Redesigning a nanobody against TssE

The starting design was a nanobody that sat, mainly through CDR2, against a helix, a neighbouring loop and a strand of TssE, a type VI secretion system baseplate subunit from Neisseriaceae. All structures and binding outcomes here were computed, not measured.

Target sequence: MDAALYEKLTGFYSDGLPLDGLPDGFQLVRSVLDNIQRILNSRSGSLKHLPDYGIPDLSMVYKNLPSSAHDLRYFMRKTLLKYEPRLRNLDIRLTESKDNIMVLCYQLECEIENAGAVVIDTYFMPEGTVSVKRSRA

Starting nanobody: EVQLVESGGRLVRTGGSLRLSCAASGSISSIDVMGWFRQAPGKEREVVALIDLPINLLWHADFVKGRFTISRDNAKNTVYLQMNSLKPEDTAVYYCAAYIKSTRSWYWGQGTQVTVSS

In silico complex, binder last:
């Protein structure tokens, strides 16, 4: 969970430059996006102690399109803002996949505390995986 | 287990352009971050540009503001540094680096010399 701290403690003079030589902003954004991907690949209810961690099952989302696409946007916003506290703001827009209409795509406009705005694309694959990539713009 | 080979460093005039290449081989599927560092004589090594490969997150140091661009070839494990509007202050040995998150290990190339003449 606390990879940045652990890397600082163990990465000193390992195989060349120390890990703490990387820019703080790069590491922060990287950590936030990694956590977003982890949350979106989790299914709500799978953690007994955190029943709202993650999103609804994608098979149910696809079964109930188109209204479920808006419901998924709502659930994504709630779980991400709750479980990624470094997000100060999050806007989610449903977007169209250019190549495959069976893939749900959302654009996330993320405002990250002390790192500014980052726009990412999320691809919800029919097989159940979620891919996160930084948008070109 | 990762080998990095830089190429493209040479002498150029102020205002010129240069493209550096870094080819990775070995256990390349485990690489999380690649990037470019540089070291001028008598100075500390400094980070120039980084790319997080899984999420395609790019970063460039302020001192190269829009002059340098990191990129990659999707068909190869090759990372490039396009260097435009070169200045004498850019004179340094440029090192390619790769980071493997699972082992918390950095791998470094041998470096390629870039010299910018007045």
């Amino acid at each position: 969970m606390d990879a940045a701290l652990y890397e600082k403690l163990t990465g000193f003079y390992s195989d060349g430059l120390p890990l703490d030589g990387l820019p703080d902003g790069f590491q922060l954004v990287r950590s936030v996006l990694d956590n977003i991907q982890r949350i979106l690949n989790s299914r709500s209810g799978s953690l007994k102690h955190l029943p709202d961690y993650g999103i609804p099952d994608l098979s149910m989302v696809y079964k109930n399109l188109p209204s479920s696409a808006h419901d998924l946007r709502y659930f994504m916003r709630k779980t991400l803002l709750k479980y990624e506290p470094r997000l100060r703001n999050l806007d989610i827009r449903l977007t169209e996949s250019k190549d495959n209409i069976m893939v749900l795509c959302y654009q996330l406009e993320c405002e990250i505390e002390n790192a500014g705005a980052v726009v990412i694309d999320t691809y919800f694959m029919p097989e159940g995986t979620v891919s996160v990539k930084r948008s070109r713009a | 287990e990762v080998q990095l080979v830089e190429s493209g460093g040479r002498l150029v005039r102020t205002g010129g352009s240069l493209r550096l290449s870094c080819a990775a081989s070995g256990s390349i599927s485990s690489i999380d971050v690649m990037g470019w560092f540089r070291q001028a004589p008598g100075k500390e090594r400094e980070v120039v540009a980084l790319i997080d490969l899984p999420i395609n997150l790019l970063w460039h140091a302020d001192f190269v503001k829009g002059r340098f661009t990191i990129s990659r070839d999707n068909a190869k494990n090759t990372v490039y540094l396009q260097m435009n509007s070169l200045k004498p202050e850019d004179t340094a040995v440029y090192y390619c680096a790769a980071y493997i998150k699972s082992t918390r290990s950095w791998y470094w190339g041998q470096g390629t010399q870039v010299t910018v003449s007045s």

Numbering runs sequentially along each chain, without an antibody scheme. The binder's Val33, Leu50, Leu57 and Trp59 gathered around target Phe26, while its Asp32 and Asp52 formed salt bridges with target Arg30. The backbones of binder Pro54 and Ile55 hydrogen-bonded to the target strand at Lys133 and Arg134, respectively. In CDR3, Trp106 rested on target Leu22.

1. In silico, Ile55→Leu/Arg104→Val raised affinity greatly. In CDR2, Leu55 kept the backbone bond and the contact with target Leu33, and also reached target Arg30. Val104 in CDR3 gave up a glancing contact with target Tyr6, and binder Asp32 lost its salt bridge. Leucine may have fitted the helix better, though neither change was tested alone. This variant became the reference, the design on which further changes were made.

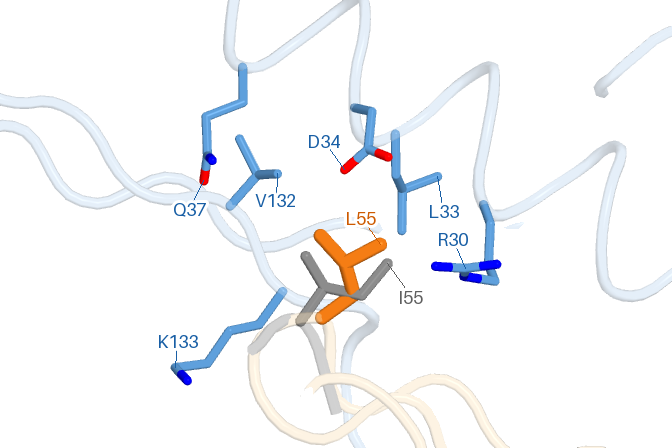
Ile55→Leu, with the old side chain in gray, the new one in orange and target residues, including Arg30 and Leu33, in blue. These views use one predicted model apiece and draw its polar contacts as dashes; a bond that most other predictions lack is treated as absent in the text.

2. Lys101→Arg/Trp106→Phe: predicted binding deteriorated sharply against the reference. Arg101 in CDR3 preserved the salt bridge to target Asp34 but brought its positive charge close to target Arg30, suggesting repulsion. Phe106 lay against target Leu17 instead of Leu22. Neither change was kept.

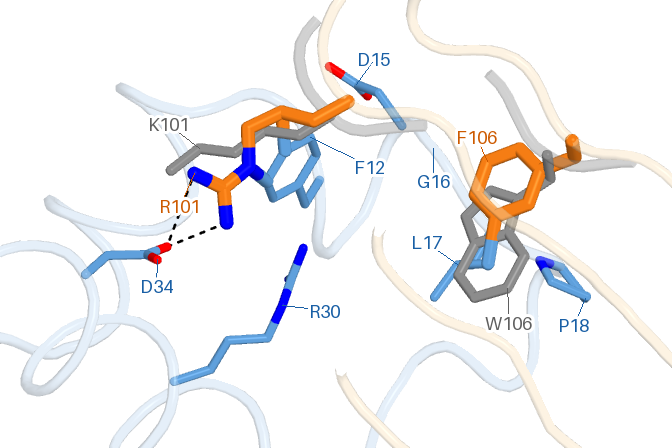
Lys101→Arg/Trp106→Phe, with target Leu17, Arg30 and Asp34.

3. Introducing Leu50→Ile/Leu55→Ile gave much looser predicted binding, and the reference stood. Leu50 had covered target Leu22, Pro23 and Phe26, and Leu55 target Arg30 and Leu33. The variant could not be placed reliably, so it is only a guess that branching nearer the backbone suited these CDR2 sites poorly.

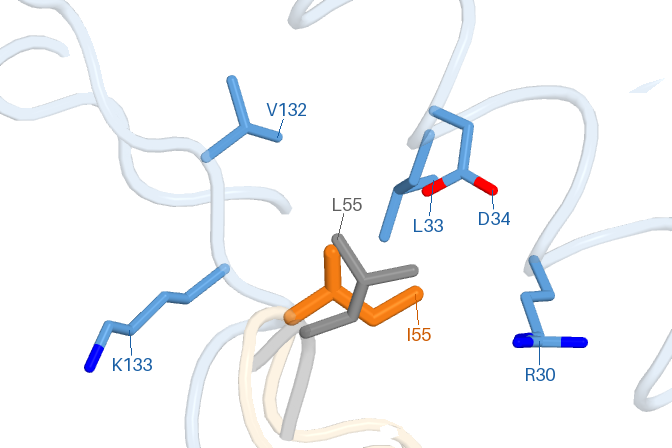
Leu55→Ile, with target Arg30, Leu33 and Val132.

4. For Pro54→Lys/Leu55→Asn, the model expected binding to fall. Lys54 lost the backbone bond to target Lys133, while Asn55 held target Leu33 and Arg134 but left Arg30. Binder Asp52 also came off target Phe26, and binder Asn56 lost a hydrogen bond to the target Arg134 backbone. Poorer strand pairing and less hydrophobic cover may both have contributed. The pair was dropped.

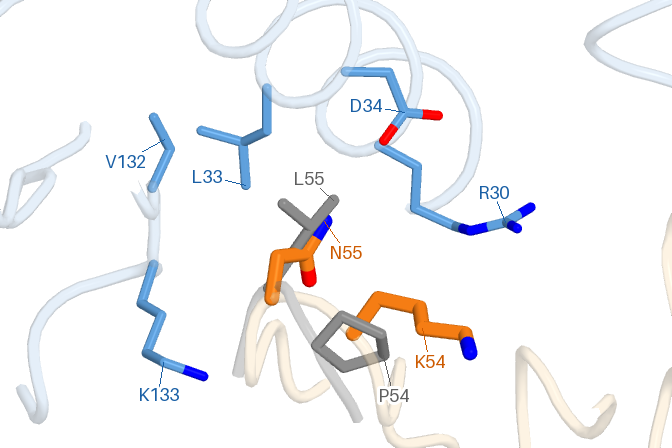
Pro54→Lys/Leu55→Asn, with target Leu33, Val132 and Lys133.

5. With Leu58→Pro/Lys101→Asp, the binder was predicted to hold the target more firmly. Pro58 in CDR2 settled against target Arg134, which leucine had only grazed. Position 101 traded its salt bridge with target Asp34 for one with Arg30, plausibly a better charge match, although the proline may share the credit. Binder Trp106 gained target Leu17, and binder Asn56 lost its bond to the strand. This became the reference.

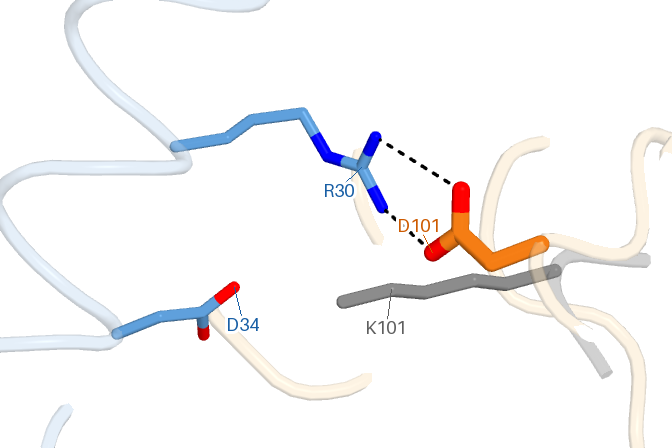
Lys101→Asp, with target Arg30 and Asp34.

6. In silico, Leu55→Tyr/Asn56→Gln left affinity about the same. Tyr55 kept target Leu33, exchanged Arg30 for Asp34 and Val132, and hydrogen-bonded to that aspartate. Gln56 bonded to target Arg136. Binder Leu57 and Trp106, however, lost target Arg30 and Leu17 respectively, perhaps cancelling the gains. The reference stayed.

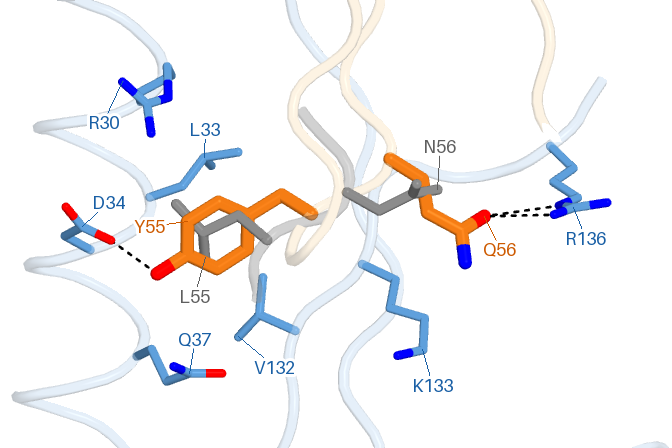
Leu55→Tyr/Asn56→Gln, with target Leu33, Asp34, Val132 and Arg136.

7. Pro54→Arg/Leu55→Pro: modelled binding deteriorated severely, and the pair was discarded. No dependable pose emerged. Both original residues had made backbone bonds to the target strand, and proline at 55, lacking an amide hydrogen, could have disrupted that pairing.

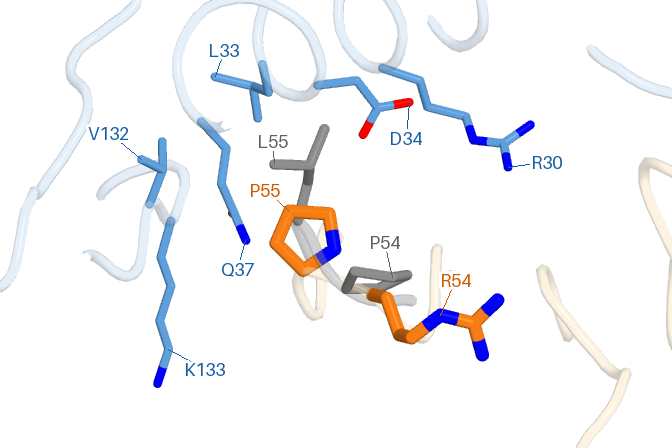
Pro54→Arg/Leu55→Pro, with target Leu33, Val132 and Lys133.

8. Introducing Asn56→Asp/Tyr99→Trp/Val104→His gave tighter predicted binding. Where asparagine had only brushed target Arg134 and Arg136, Asp56 formed salt bridges with both and a backbone bond to the former. In CDR3, the larger ring of Trp99 extended the contact with target Leu22 to Asp20 and Gly21. His104 scarcely reached target Asp20, and binder Trp106 left target Leu17. Charge pairing and broader packing could each have helped, and all three changes entered the reference.

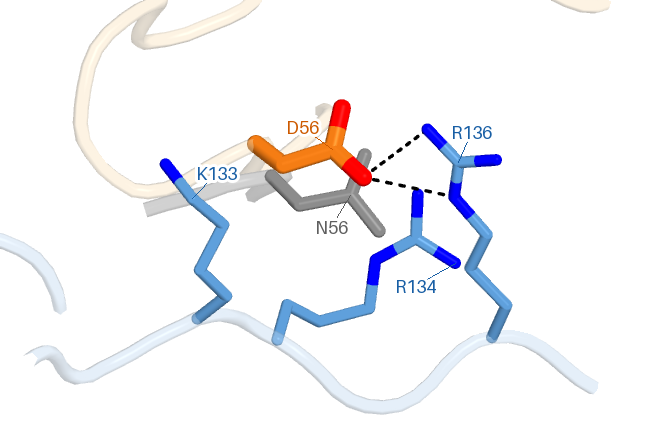
Asn56→Asp, with target Lys133, Arg134 and Arg136.

9. For Pro58→Val/Trp106→Ile, the model expected binding to fall. Pro58 had leaned on target Arg134, while Trp106 had covered target Leu22 and hydrogen-bonded to the Gly21 backbone. Neither replacement made a lasting contact, which probably contributed. The pose shifted, binder Leu50 took over target Leu22 from binder Val33, and binder Asp56 lost both links to target Arg134. The reference was retained.

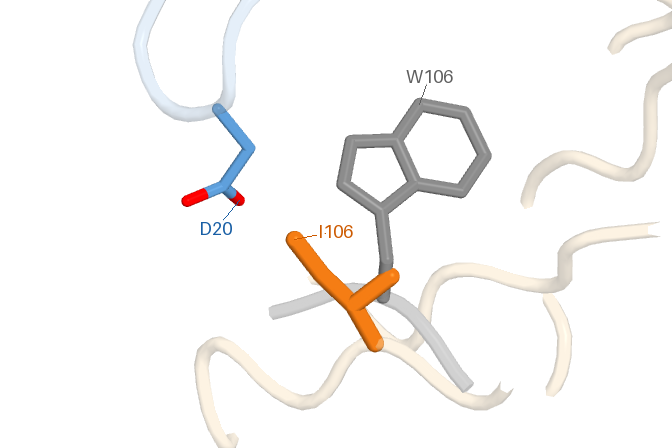
Trp106→Ile, with target Asp20 and the old binder superimposed on the new pose.

10. With Leu50→Val/Pro54→Asn/Leu55→Ile, the modelled binder held the target less firmly, and the changes were dropped. All three positions kept their partners, so their own contacts did not explain the decline. The cost may have been indirect: binder Asp56 now lay against target Lys133, having lost its backbone bond and both salt bridges.

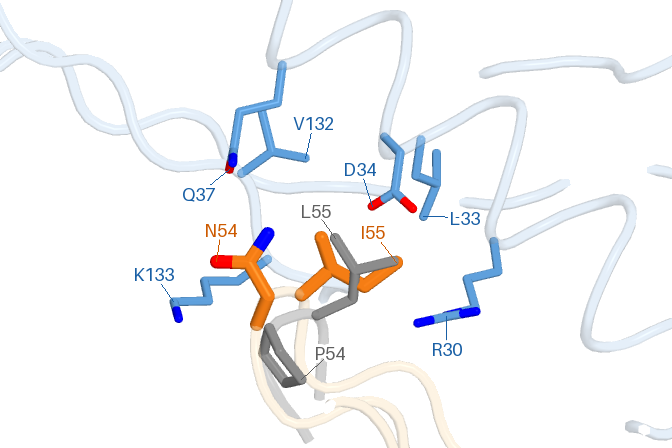
Pro54→Asn/Leu55→Ile, with target Arg30, Leu33 and Lys133.

11. In silico, Leu57→Thr/Asp101→Glu lowered affinity greatly, leaving the reference in place. Leu57 in CDR2 had spanned target Phe26, Val29, Arg30, Leu33 and Arg134, and Asp101 had paired with target Arg30. A small polar threonine would probably fill that hydrophobic site poorly, but there was no trustworthy pose, and the longer glutamate may also have mattered.

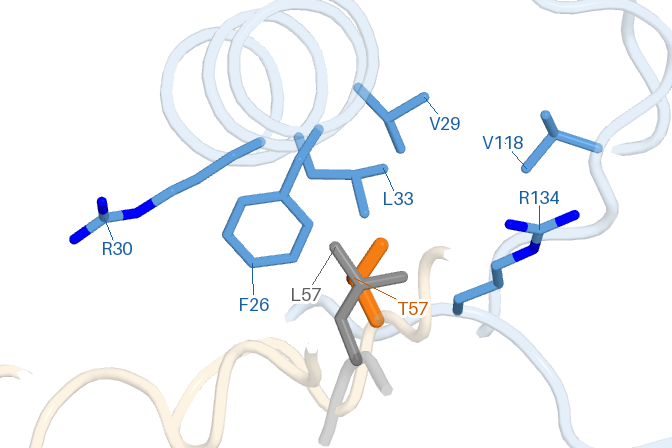
Leu57→Thr, with target Phe26, Val29, Leu33 and Arg134.

12. Pro54→Gln/Trp106→Tyr: predicted binding held roughly steady against the reference, which was kept. Gln54 preserved the backbone bond to target Lys133 and added a hydrogen bond to target Gln37. Tyr106 still bonded to target Gly21 and packed there instead of on Leu22. Binder Asp56 lost its salt bridge to target Arg134, possibly offsetting any gain.

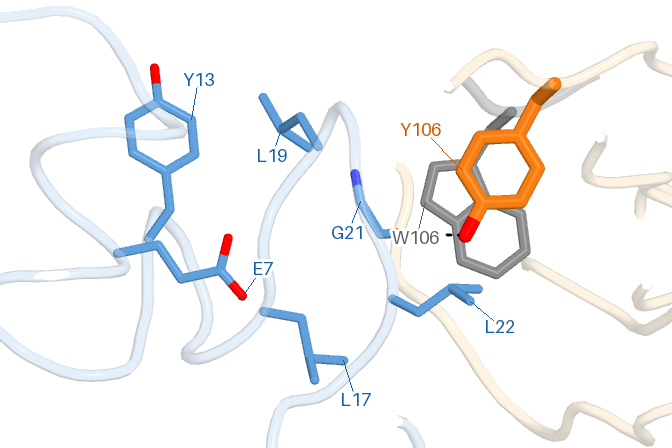
Trp106→Tyr, with target Leu17, Gly21 and Leu22.

13. Introducing Leu50→Ile/Leu55→Gly gave far looser computed binding. Ile50 still touched target Pro23 and Phe26. Gly55 retained the backbone bond but had no side chain to cover target Arg30 and Leu33, and binder Asp56 lost its salt bridge to target Arg134. Lost packing and a more flexible loop were plausible causes. Neither change was kept.

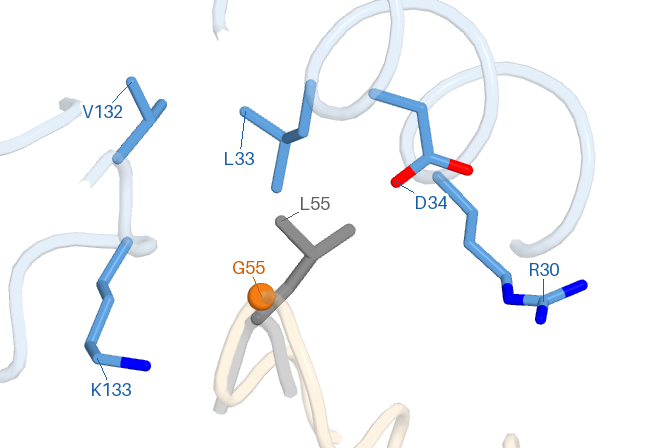
Leu55→Gly, with target Arg30 and Leu33.

14. For Asp52→Lys/Pro54→Leu, the model expected binding to fall steeply, and the reference stood. Asp52 had touched target Phe26 and paired with Arg30, while Pro54 had bonded to target Lys133. The variant's placement was uncertain, but lysine would presumably have turned a salt bridge into repulsion.

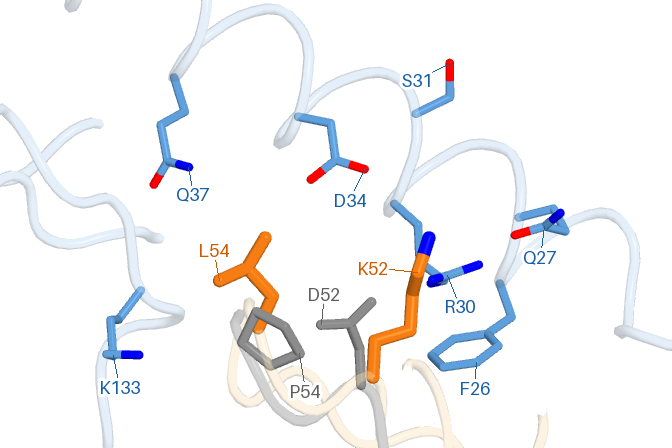
Asp52→Lys/Pro54→Leu superimposed on the earlier design's pose, with target Phe26, Arg30 and Lys133.

15. With Pro54→Gln/Trp106→Phe, the binder was predicted to hold the target about as firmly, and the reference stayed. Gln54 kept the backbone bond. Phe106 remained on target Leu22 without the bond to Gly21, while binder Val33 lost target Leu22. This tolerance of phenylalanine hinted that Arg101 was the larger problem in variant 2, although the backgrounds differed.

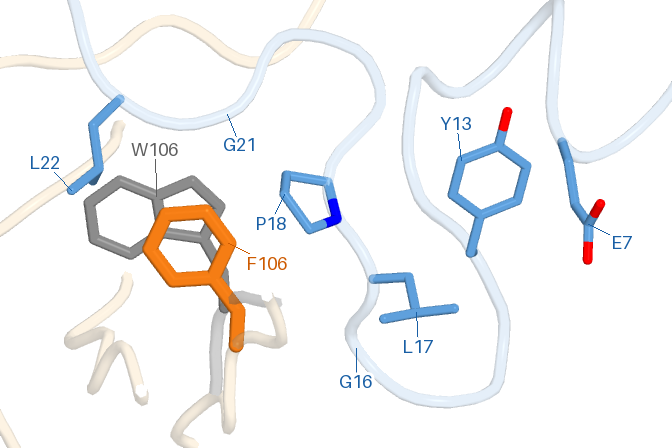
Trp106→Phe, with target Leu17, Gly21 and Leu22.

The best design overall was variant 8, predicted to bind far better than the start. It carried Ile55→Leu/Asn56→Asp/Leu58→Pro/Tyr99→Trp/Lys101→Asp/Arg104→His.

Final nanobody: EVQLVESGGRLVRTGGSLRLSCAASGSISSIDVMGWFRQAPGKEREVVALIDLPLDLPWHADFVKGRFTISRDNAKNTVYLQMNSLKPEDTAVYYCAAWIDSTHSWYWGQGTQVTVSS

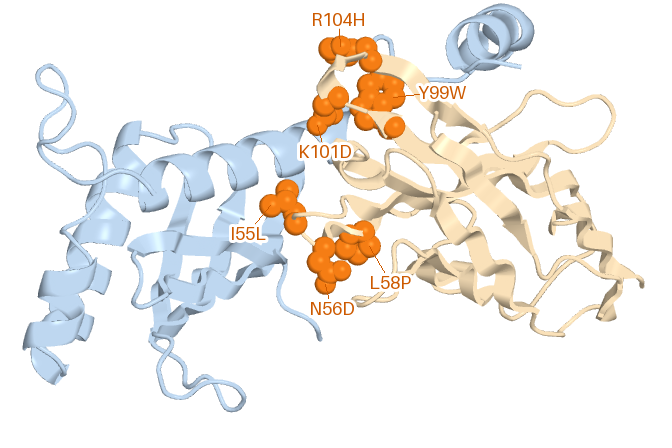
The final complex, with the target in pale blue, the binder in pale orange and side chains that differ from the start as orange spheres.

Because changes came in groups, preferences at single positions remain inferences. The predictions favor a hydrophobic binder core: Leu50 and Trp59 over target Pro23 and Phe26, Leu57 between helix and strand, and leucine, or perhaps tyrosine, at 55 against target Leu33. Around it, they favor aspartates at binder 52 and 101 for target Arg30, and at 56 for target Arg134 and Arg136. The target strand appears best served by backbone bonds from binder 54 to 56, with Pro58 alongside, and the target loop by binder Trp99 and an aromatic residue at 106. The predictions argue against positive charge near target Arg30, isoleucine, proline or small residues at binder 55, β-branched replacements at 50 or 57, and loss of the ring at 106.